Sixteen Mutation Trials on a Minibinder for TusB

The target is TusB, a subunit of the sulfurtransferase complex, from Gammaproteobacteria.

Target sequence: MSDATVHLIQKSPFDGQALESCLRVCAPNDLIVLMYDAVYAATMPRQWPATAVYALADDVSARGISDKLQRGIDTIDYTGLVELCAAHRHSQSWF

Starting binder sequence: SREREYLLRFARANRRIFEEFLRNRELLRRLSPEEIFEKIKEILREEGLDDAENLRGVVEEDENGDALLKITFRPADGSPGFENIFQIVIPLRN

Structure prediction before any mutation:
Amino acid sequence: MSDATVHLIQKSPFDGQALESCLRVCAPNDLIVLMYDAVYAATMPRQWPATAVYALADDVSARGISDKLQRGIDTIDYTGLVELCAAHRHSQSWF
Amino acid sequence: SREREYLLRFARANRRIFEEFLRNRELLRRLSPEEIFEKIKEILREEGLDDAENLRGVVEEDENGDALLKITFRPADGSPGFENIFQIVIPLRN
Repeated sequence: MSDATVHLIQKSPFDGQALESCLRVCAPNDLIVLMYDAVYAATMPRQWPATAVYALADDVSARGISDKLQRGIDTIDYTGLVELCAAHRHSQSWF
Repeated sequence: SREREYLLRFARANRRIFEEFLRNRELLRRLSPEEIFEKIKEILREEGLDDAENLRGVVEEDENGDALLKITFRPADGSPGFENIFQIVIPLRN
């Protein structure tokens, strides 16, 4: 089991501070999972301070942005999310 | 497995917390950190996540000085193969 953190981002990058708060404390080996309106951050060019960035597939599909995801961001389903959380010691949800 | 059941409960709890707090932010802005913590403990208990009386909740400031409620917990039975640490971070303003 890895000691890295899986960060679950629940809110839009345009509403509140969830992603920005996460980015300020994110370690290089951490992972980021974008959920709900946070998936819109996957359409924006940026340097991610994490080893992997995922967008929840159902949330991407529901918002019609599947063809707008930035290069290097993968989609993940709920089974994959559970497997990520099982493989890493820390899980941190940001609202 | 037992671990996967716990993680599924965590995912459900996150959805409930999102719906409670993000759809009702104006009302929750008037709650004290202790009242918010008690509501989250209730959701976690209802979803079968650890003993709610053993959860740790602290108010911290982020690098911008904005207050956050951080709730930390782990599986109650301490299974040797399931040593996960869970944290829920709730902004108290904005």

Nothing described here was made or assayed: the structures are computed models, and every effect on binding is a prediction.

Trial 1. Two mutations are made together in the starting design, L7->I and N94->Q. Binder residue L7 lies in the first helix and packs against V82, C85 and A86 of the target. Binder N94 is the last residue of the chain and has no lasting contact with the target. The double mutant is far superior by the score, so it becomes the parent sequence. I7 rests on the same three target residues as the leucine did, and Q94 still makes no steady contact. The visible changes lie elsewhere: binder R4 now packs on target V82 and forms a salt bridge with target E83, while binder R15 loses a hydrogen bond to Y78 and binder N84 loses its packing on M1. The new salt bridge may contribute to the gain, but the contacts don't show which mutation matters more.

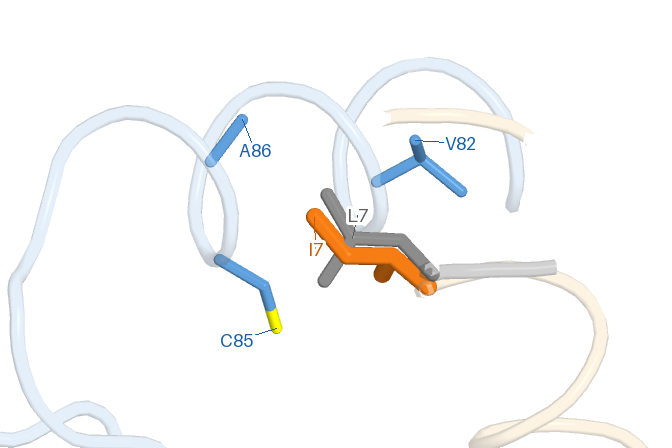
L7->I in the binder's first helix, with the old side chain in gray, the new one in orange and target residues V82, C85 and A86 in blue. In every panel, a dashed line is a polar contact in that particular model; only those that persist from model to model count as bonds in the text.

Trial 2. The next pair is R15->V and F86->Y. Binder R15, in the first helix, packs on target Y36 in the parent sequence. Binder F86, in the third strand, packs on target S91. Predicted affinity falls sharply, and the parent sequence is kept. V15 only grazes Y36, whereas Y86 still packs on S91; binder N64 also gains packing on target R24. Valine is much shorter than arginine, so lost cover over Y36 is a plausible part of the cause. The tyrosine's added hydroxyl could also cost something, and the pair doesn't separate the two.

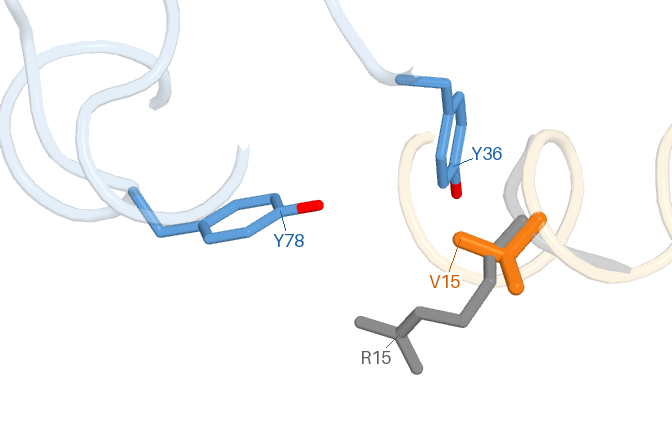
R15->V in the binder's first helix, shown with target residues Y36 and Y78.

Trial 3. Here E63->R is combined with I90->F. Binder E63 sits in a loop and packs on target R24; binder I90 is in the third strand and packs on target F95. By the score the variant is far inferior, and the parent sequence stands. Neither new side chain settles into a steady contact. Binder N14 and P91 also lose their packing on F95, and a new salt bridge between binder D66 and target R24 doesn't make up for the damage. R63 brings a positive charge towards the positively charged R24, which probably hurts, while the larger F90 may not fit where isoleucine did. How the loss divides between them is unknown.

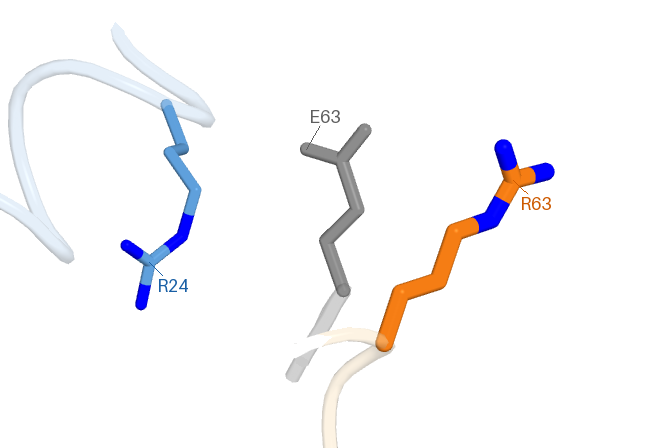
E63->R in a binder loop, shown with target residue R24.

Trial 4. A single mutation, N84->F, changes a binder loop residue whose side chain hydrogen-bonds to the backbone of target C85 and H88. The result is far inferior by the score, and the parent sequence carries on unchanged. The model gives no reliable placement for this variant, so its new contacts can't be read. One likely reason is that phenylalanine has no polar group in its side chain with which to replace asparagine's hydrogen bonds.

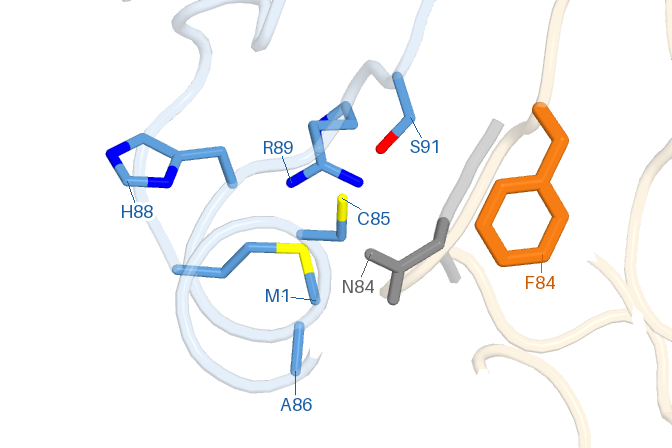
N84->F laid onto the earlier design's pose, shown with target residues M1, C85, A86, H88, R89 and S91.

Trial 5. I7->L, which restores the starting residue at that position, is paired with N14->D. Both positions are in the binder's first helix. I7 packs on target V82, C85 and A86; N14 hydrogen-bonds to target S93 and packs on F95. Predicted affinity drops by a large margin, and the parent sequence remains in place. L7 keeps all three of its neighbors. D14 keeps the bond to S93 and adds one to Q10, but loses its packing on F95. Aspartate's negative charge is probably less welcome than neutral asparagine beside that aromatic ring, though the leucine may share the blame.

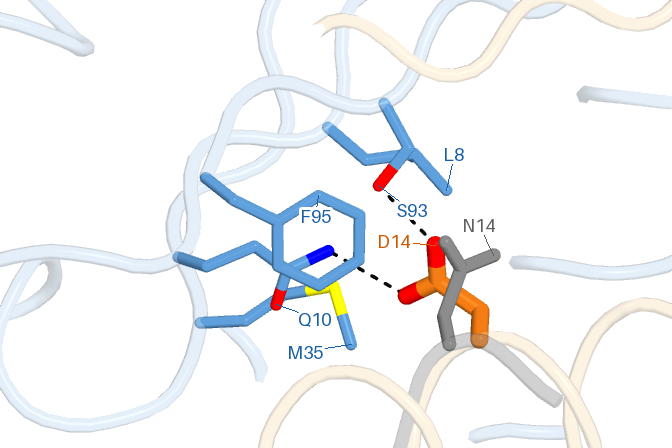
N14->D in the binder's first helix, shown with target residues L8, Q10, M35, S93 and F95.

Trial 6. F86->M tests the third-strand phenylalanine that packs on target S91, this time alone. The variant is inferior by the score, and the parent sequence is retained. M86 makes only slight contact with S91. Several contacts appear nearby: binder D66 forms a salt bridge with target R24, binder Q87 hydrogen-bonds to Q92, and binder P91 packs on Q17 instead of F95. These don't rescue the design, which suggests that the broad, flat aromatic ring at position 86 is worth more than a flexible nonpolar chain.

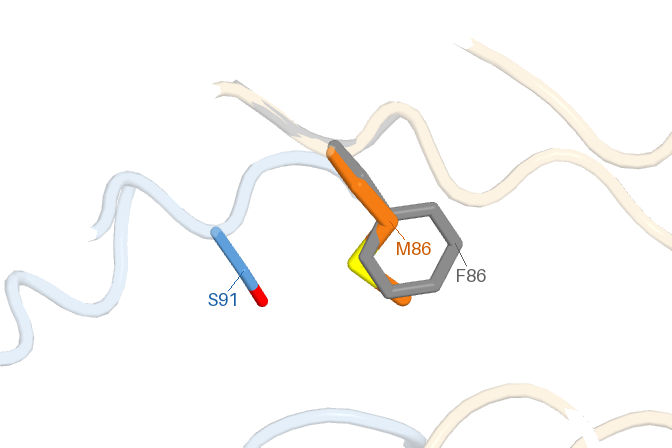
F86->M in the binder's third strand, shown with target residue S91.

Trial 7. P91->M falls near the end of the binder's third strand, where the proline packs on target F95. This mutant is superior by the score and becomes the new parent sequence. M91 packs on target Q17, A18, S21 and W94, and its backbone pairs with that of F95. Two more hydrogen bonds appear, from binder D62 to target S21 and from the side chain of binder Q94 to the backbone of F95. Methionine's long, flexible, nonpolar side chain probably covers this mixed surface better than compact proline does.

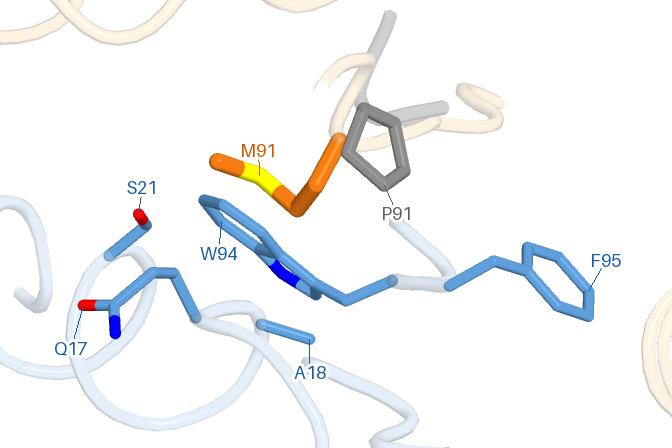
P91->M in the binder's third strand, shown with target residues Q17, A18, S21, W94 and F95.

Trial 8. N84->F is tried again, now in the parent sequence that carries M91. As before, the asparagine's side chain holds the backbone of target C85 and H88. Predicted affinity again falls steeply, and the mutation is not carried forward. This time the model places the new side chain: F84 packs on target M1 and A86. The asparagine's hydrogen bonds are gone, as are the salt bridge between binder E83 and target R89, the packing of binder R4 on target E83, and the bond from Q94 to F95. Added nonpolar contact evidently doesn't repay the lost polar ones, at least in the model.

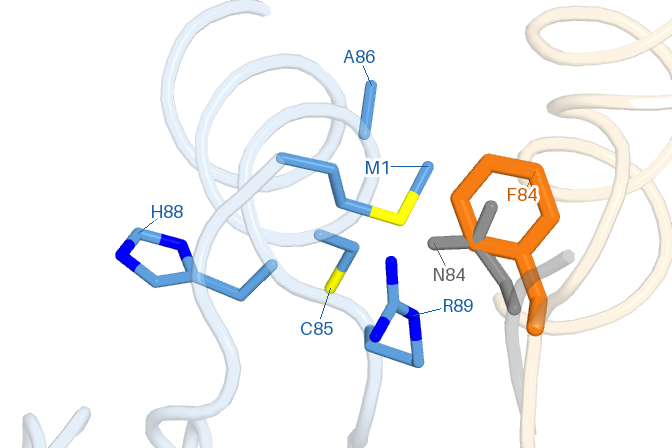
N84->F in the parent sequence carrying M91, shown with target residues M1, C85, A86, H88 and R89.

Trial 9. M91->Q replaces the methionine that packs on target Q17, A18, S21 and W94, and whose backbone pairs with F95. The glutamine variant is inferior by the score, so M91 stays in the parent sequence. Q91 still packs on Q17, keeps the backbone pairing and gains a hydrogen bond to S21, but its packing on A18 and W94 disappears, as does the bond between binder D62 and S21. The two side chains are similar in length, so the likeliest difference is polarity: glutamine suits the nonpolar part of this surface less well.

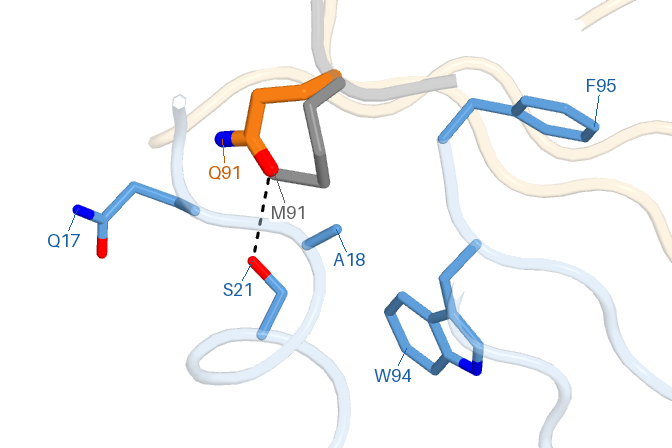
M91->Q in the binder's third strand, shown with target residues Q17, A18, S21, W94 and F95.

Trial 10. D62->W and V89->Q are made together. Binder D62, in the first strand, hydrogen-bonds to target S21 and forms a salt bridge with target R24. Binder V89, in the third strand, packs on target Q92 and W94, while its backbone pairs with S93 and F95. The double mutant is far inferior by the score, leaving the parent sequence as it was. W62 packs on S21, R24, V25 and W94 but can't form the salt bridge. Q89 hydrogen-bonds to Q92 and still packs on W94, yet its backbone pairing with F95 is lost, and M91 no longer packs on A18. Loss of the negative charge facing R24 is a reasonable suspect, but the effects of the two mutations can't be told apart.

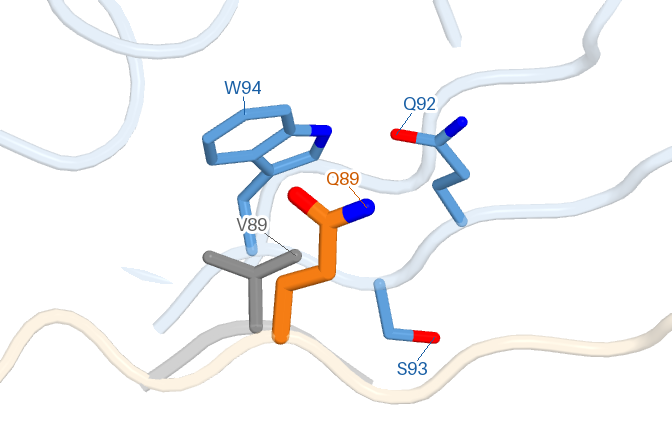
V89->Q in the binder's third strand, shown with target residues Q92, S93 and W94.

Trial 11. The pair D66->V and I90->L touches the binder's second and third strands. D66 makes only slight contact with target Q17, whereas I90 packs on target F95. Predicted affinity falls heavily, and the parent sequence is kept. With no dependable placement of the variant, there are no new contacts to explain the result. Leucine is as nonpolar as isoleucine but differently branched, so shape at position 90 may matter; the loss of charge at position 66 may matter just as much.

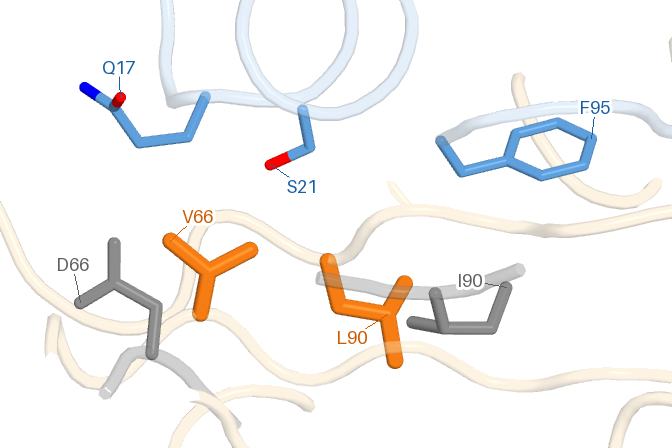
D66->V and I90->L laid onto the earlier design's pose, shown with target residues Q17, S21 and F95.

Trial 12. L22->K changes a residue of the binder's first helix that has no lasting contact with the target. By the score, the variant is practically level with the parent sequence, which is retained. K22 forms a salt bridge with target D37, as opposite charges allow. Such a bond often brings little net gain, because both charges must give up some of their contact with water, and that may be the case here.

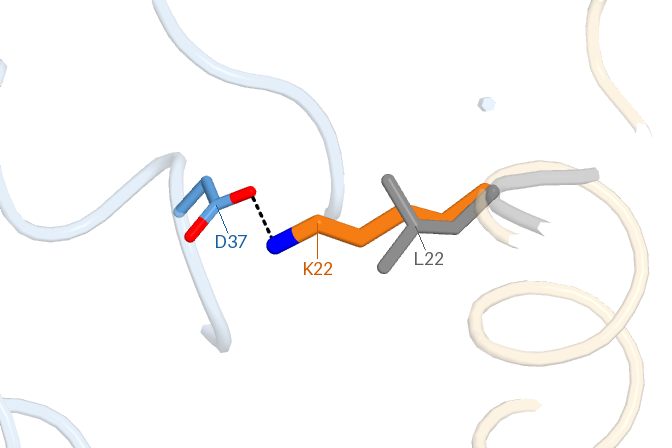
L22->K in the binder's first helix, shown with target residue D37.

Trial 13. I85->V trims a side chain in the binder's third strand. I85 packs on target H90, and its backbone pairs with R89 and S91. Predicted affinity is essentially unchanged, and the parent sequence keeps its isoleucine. V85 preserves every one of these contacts. The two side chains are both nonpolar and branched, differing by a single carbon, which fits the flat result.

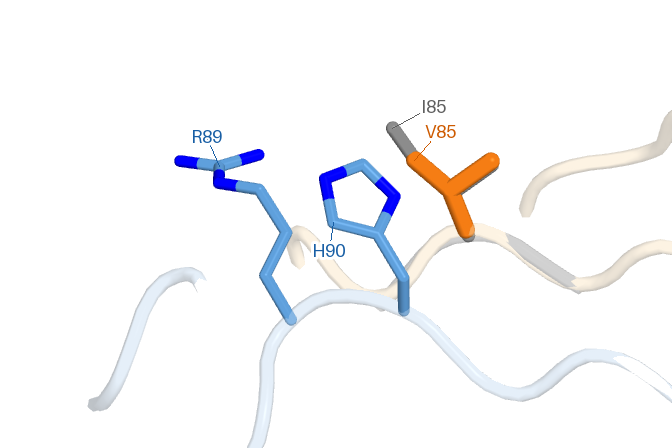
I85->V in the binder's third strand, shown with target residues R89 and H90.

Trial 14. E83->D shortens an acidic side chain in a binder loop, where the glutamate forms a salt bridge with target R89. The variant scores about the same as the parent sequence, which goes forward unaltered. D83 makes the same salt bridge. The negative charge seems to matter more here than the length of the chain that carries it.

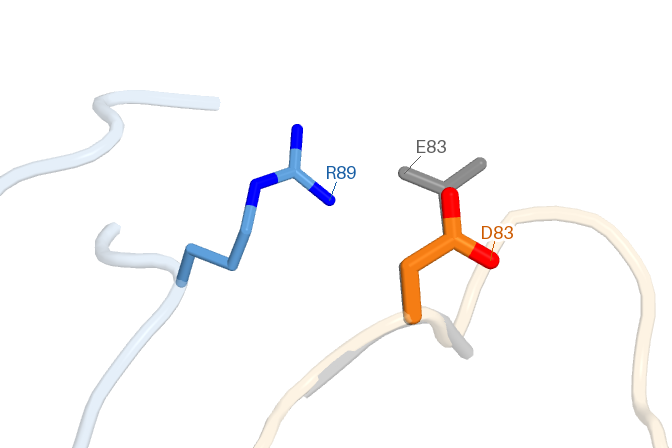
E83->D in a binder loop, shown with target residue R89.

Trial 15. E83->V changes the same loop residue, and the same salt bridge with target R89 is at stake. The valine variant is far inferior by the score, and E83 remains in the parent sequence. V83 still packs on R89, but it has no charge to pair with the arginine; the hydrogen bond between binder D62 and target S21 is lost too. Contact alone appears to be a poor substitute for opposite charge.

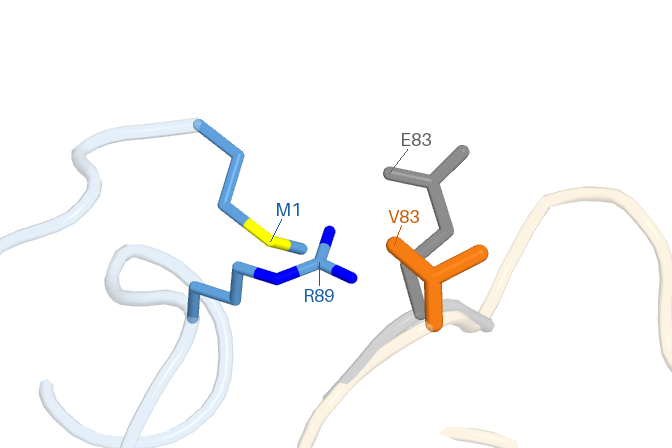
E83->V in a binder loop, shown with target residues M1 and R89.

Trial 16. R15->Y returns to the first-helix arginine that packs on target Y36. Predicted affinity neither rises nor falls appreciably, so the parent sequence is not replaced. Y15 also packs on Y36. Around it, binder L22 gains packing on target Q10, K11 and F95, while binder R4 loses packing on target E83 and binder F21 loses F95. A large aromatic side chain can evidently cover Y36 about as well as arginine's long one, so the positive charge does not look essential.

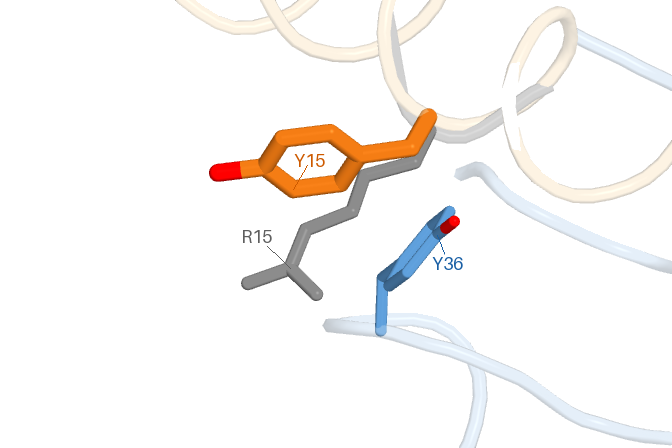
R15->Y in the binder's first helix, shown with target residue Y36.

The best design overall is therefore the parent sequence from trial 7, which differs from the start by L7->I, N94->Q and P91->M. It is predicted to be far superior to the starting design.

Final binder sequence: SREREYILRFARANRRIFEEFLRNRELLRRLSPEEIFEKIKEILREEGLDDAENLRGVVEEDENGDALLKITFRPADGSPGFENIFQIVIMLRQ

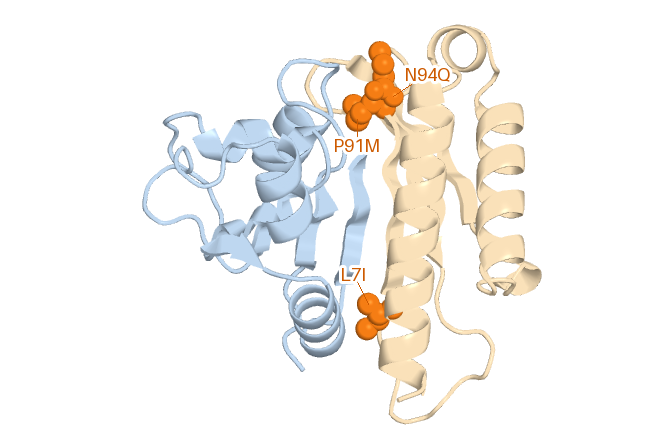
The whole final complex, with the target in pale blue, the binder in pale orange and the side chains that differ from the start as orange spheres.

What this target wants from a binder, according to the predictions, is a nonpolar helix face, a well-paired strand and a few exactly placed polar groups. In the first helix, position 7 should be nonpolar to sit on target V82, C85 and A86; isoleucine is the favored choice, though it was never tested apart from other mutations. Position 15 needs a side chain large enough to cover Y36, and arginine and tyrosine serve equally well. Neutral asparagine is the safer choice at position 14, beside S93 and F95.

The third strand pairs its backbone with target residues 89 to 95. Along it, position 85 accepts isoleucine or valine, position 86 favors phenylalanine over methionine, and position 91 favors a long nonpolar side chain, with methionine ahead of both proline and glutamine. Isoleucine at 90 is best left alone, since both pairs that changed it did badly, though neither proves the point.

The polar positions are the least forgiving. Position 84 calls for asparagine, whose side chain holds the target's backbone; phenylalanine failed there in both parent sequences. Position 83 needs a negative charge to face R89, and either acid will do. Acidic residues at 62 and 63 also suit the positive R24, with less certainty because they were changed only in pairs. What to avoid is trading these charges and hydrogen bonds for nonpolar bulk, or placing a positive charge near R24.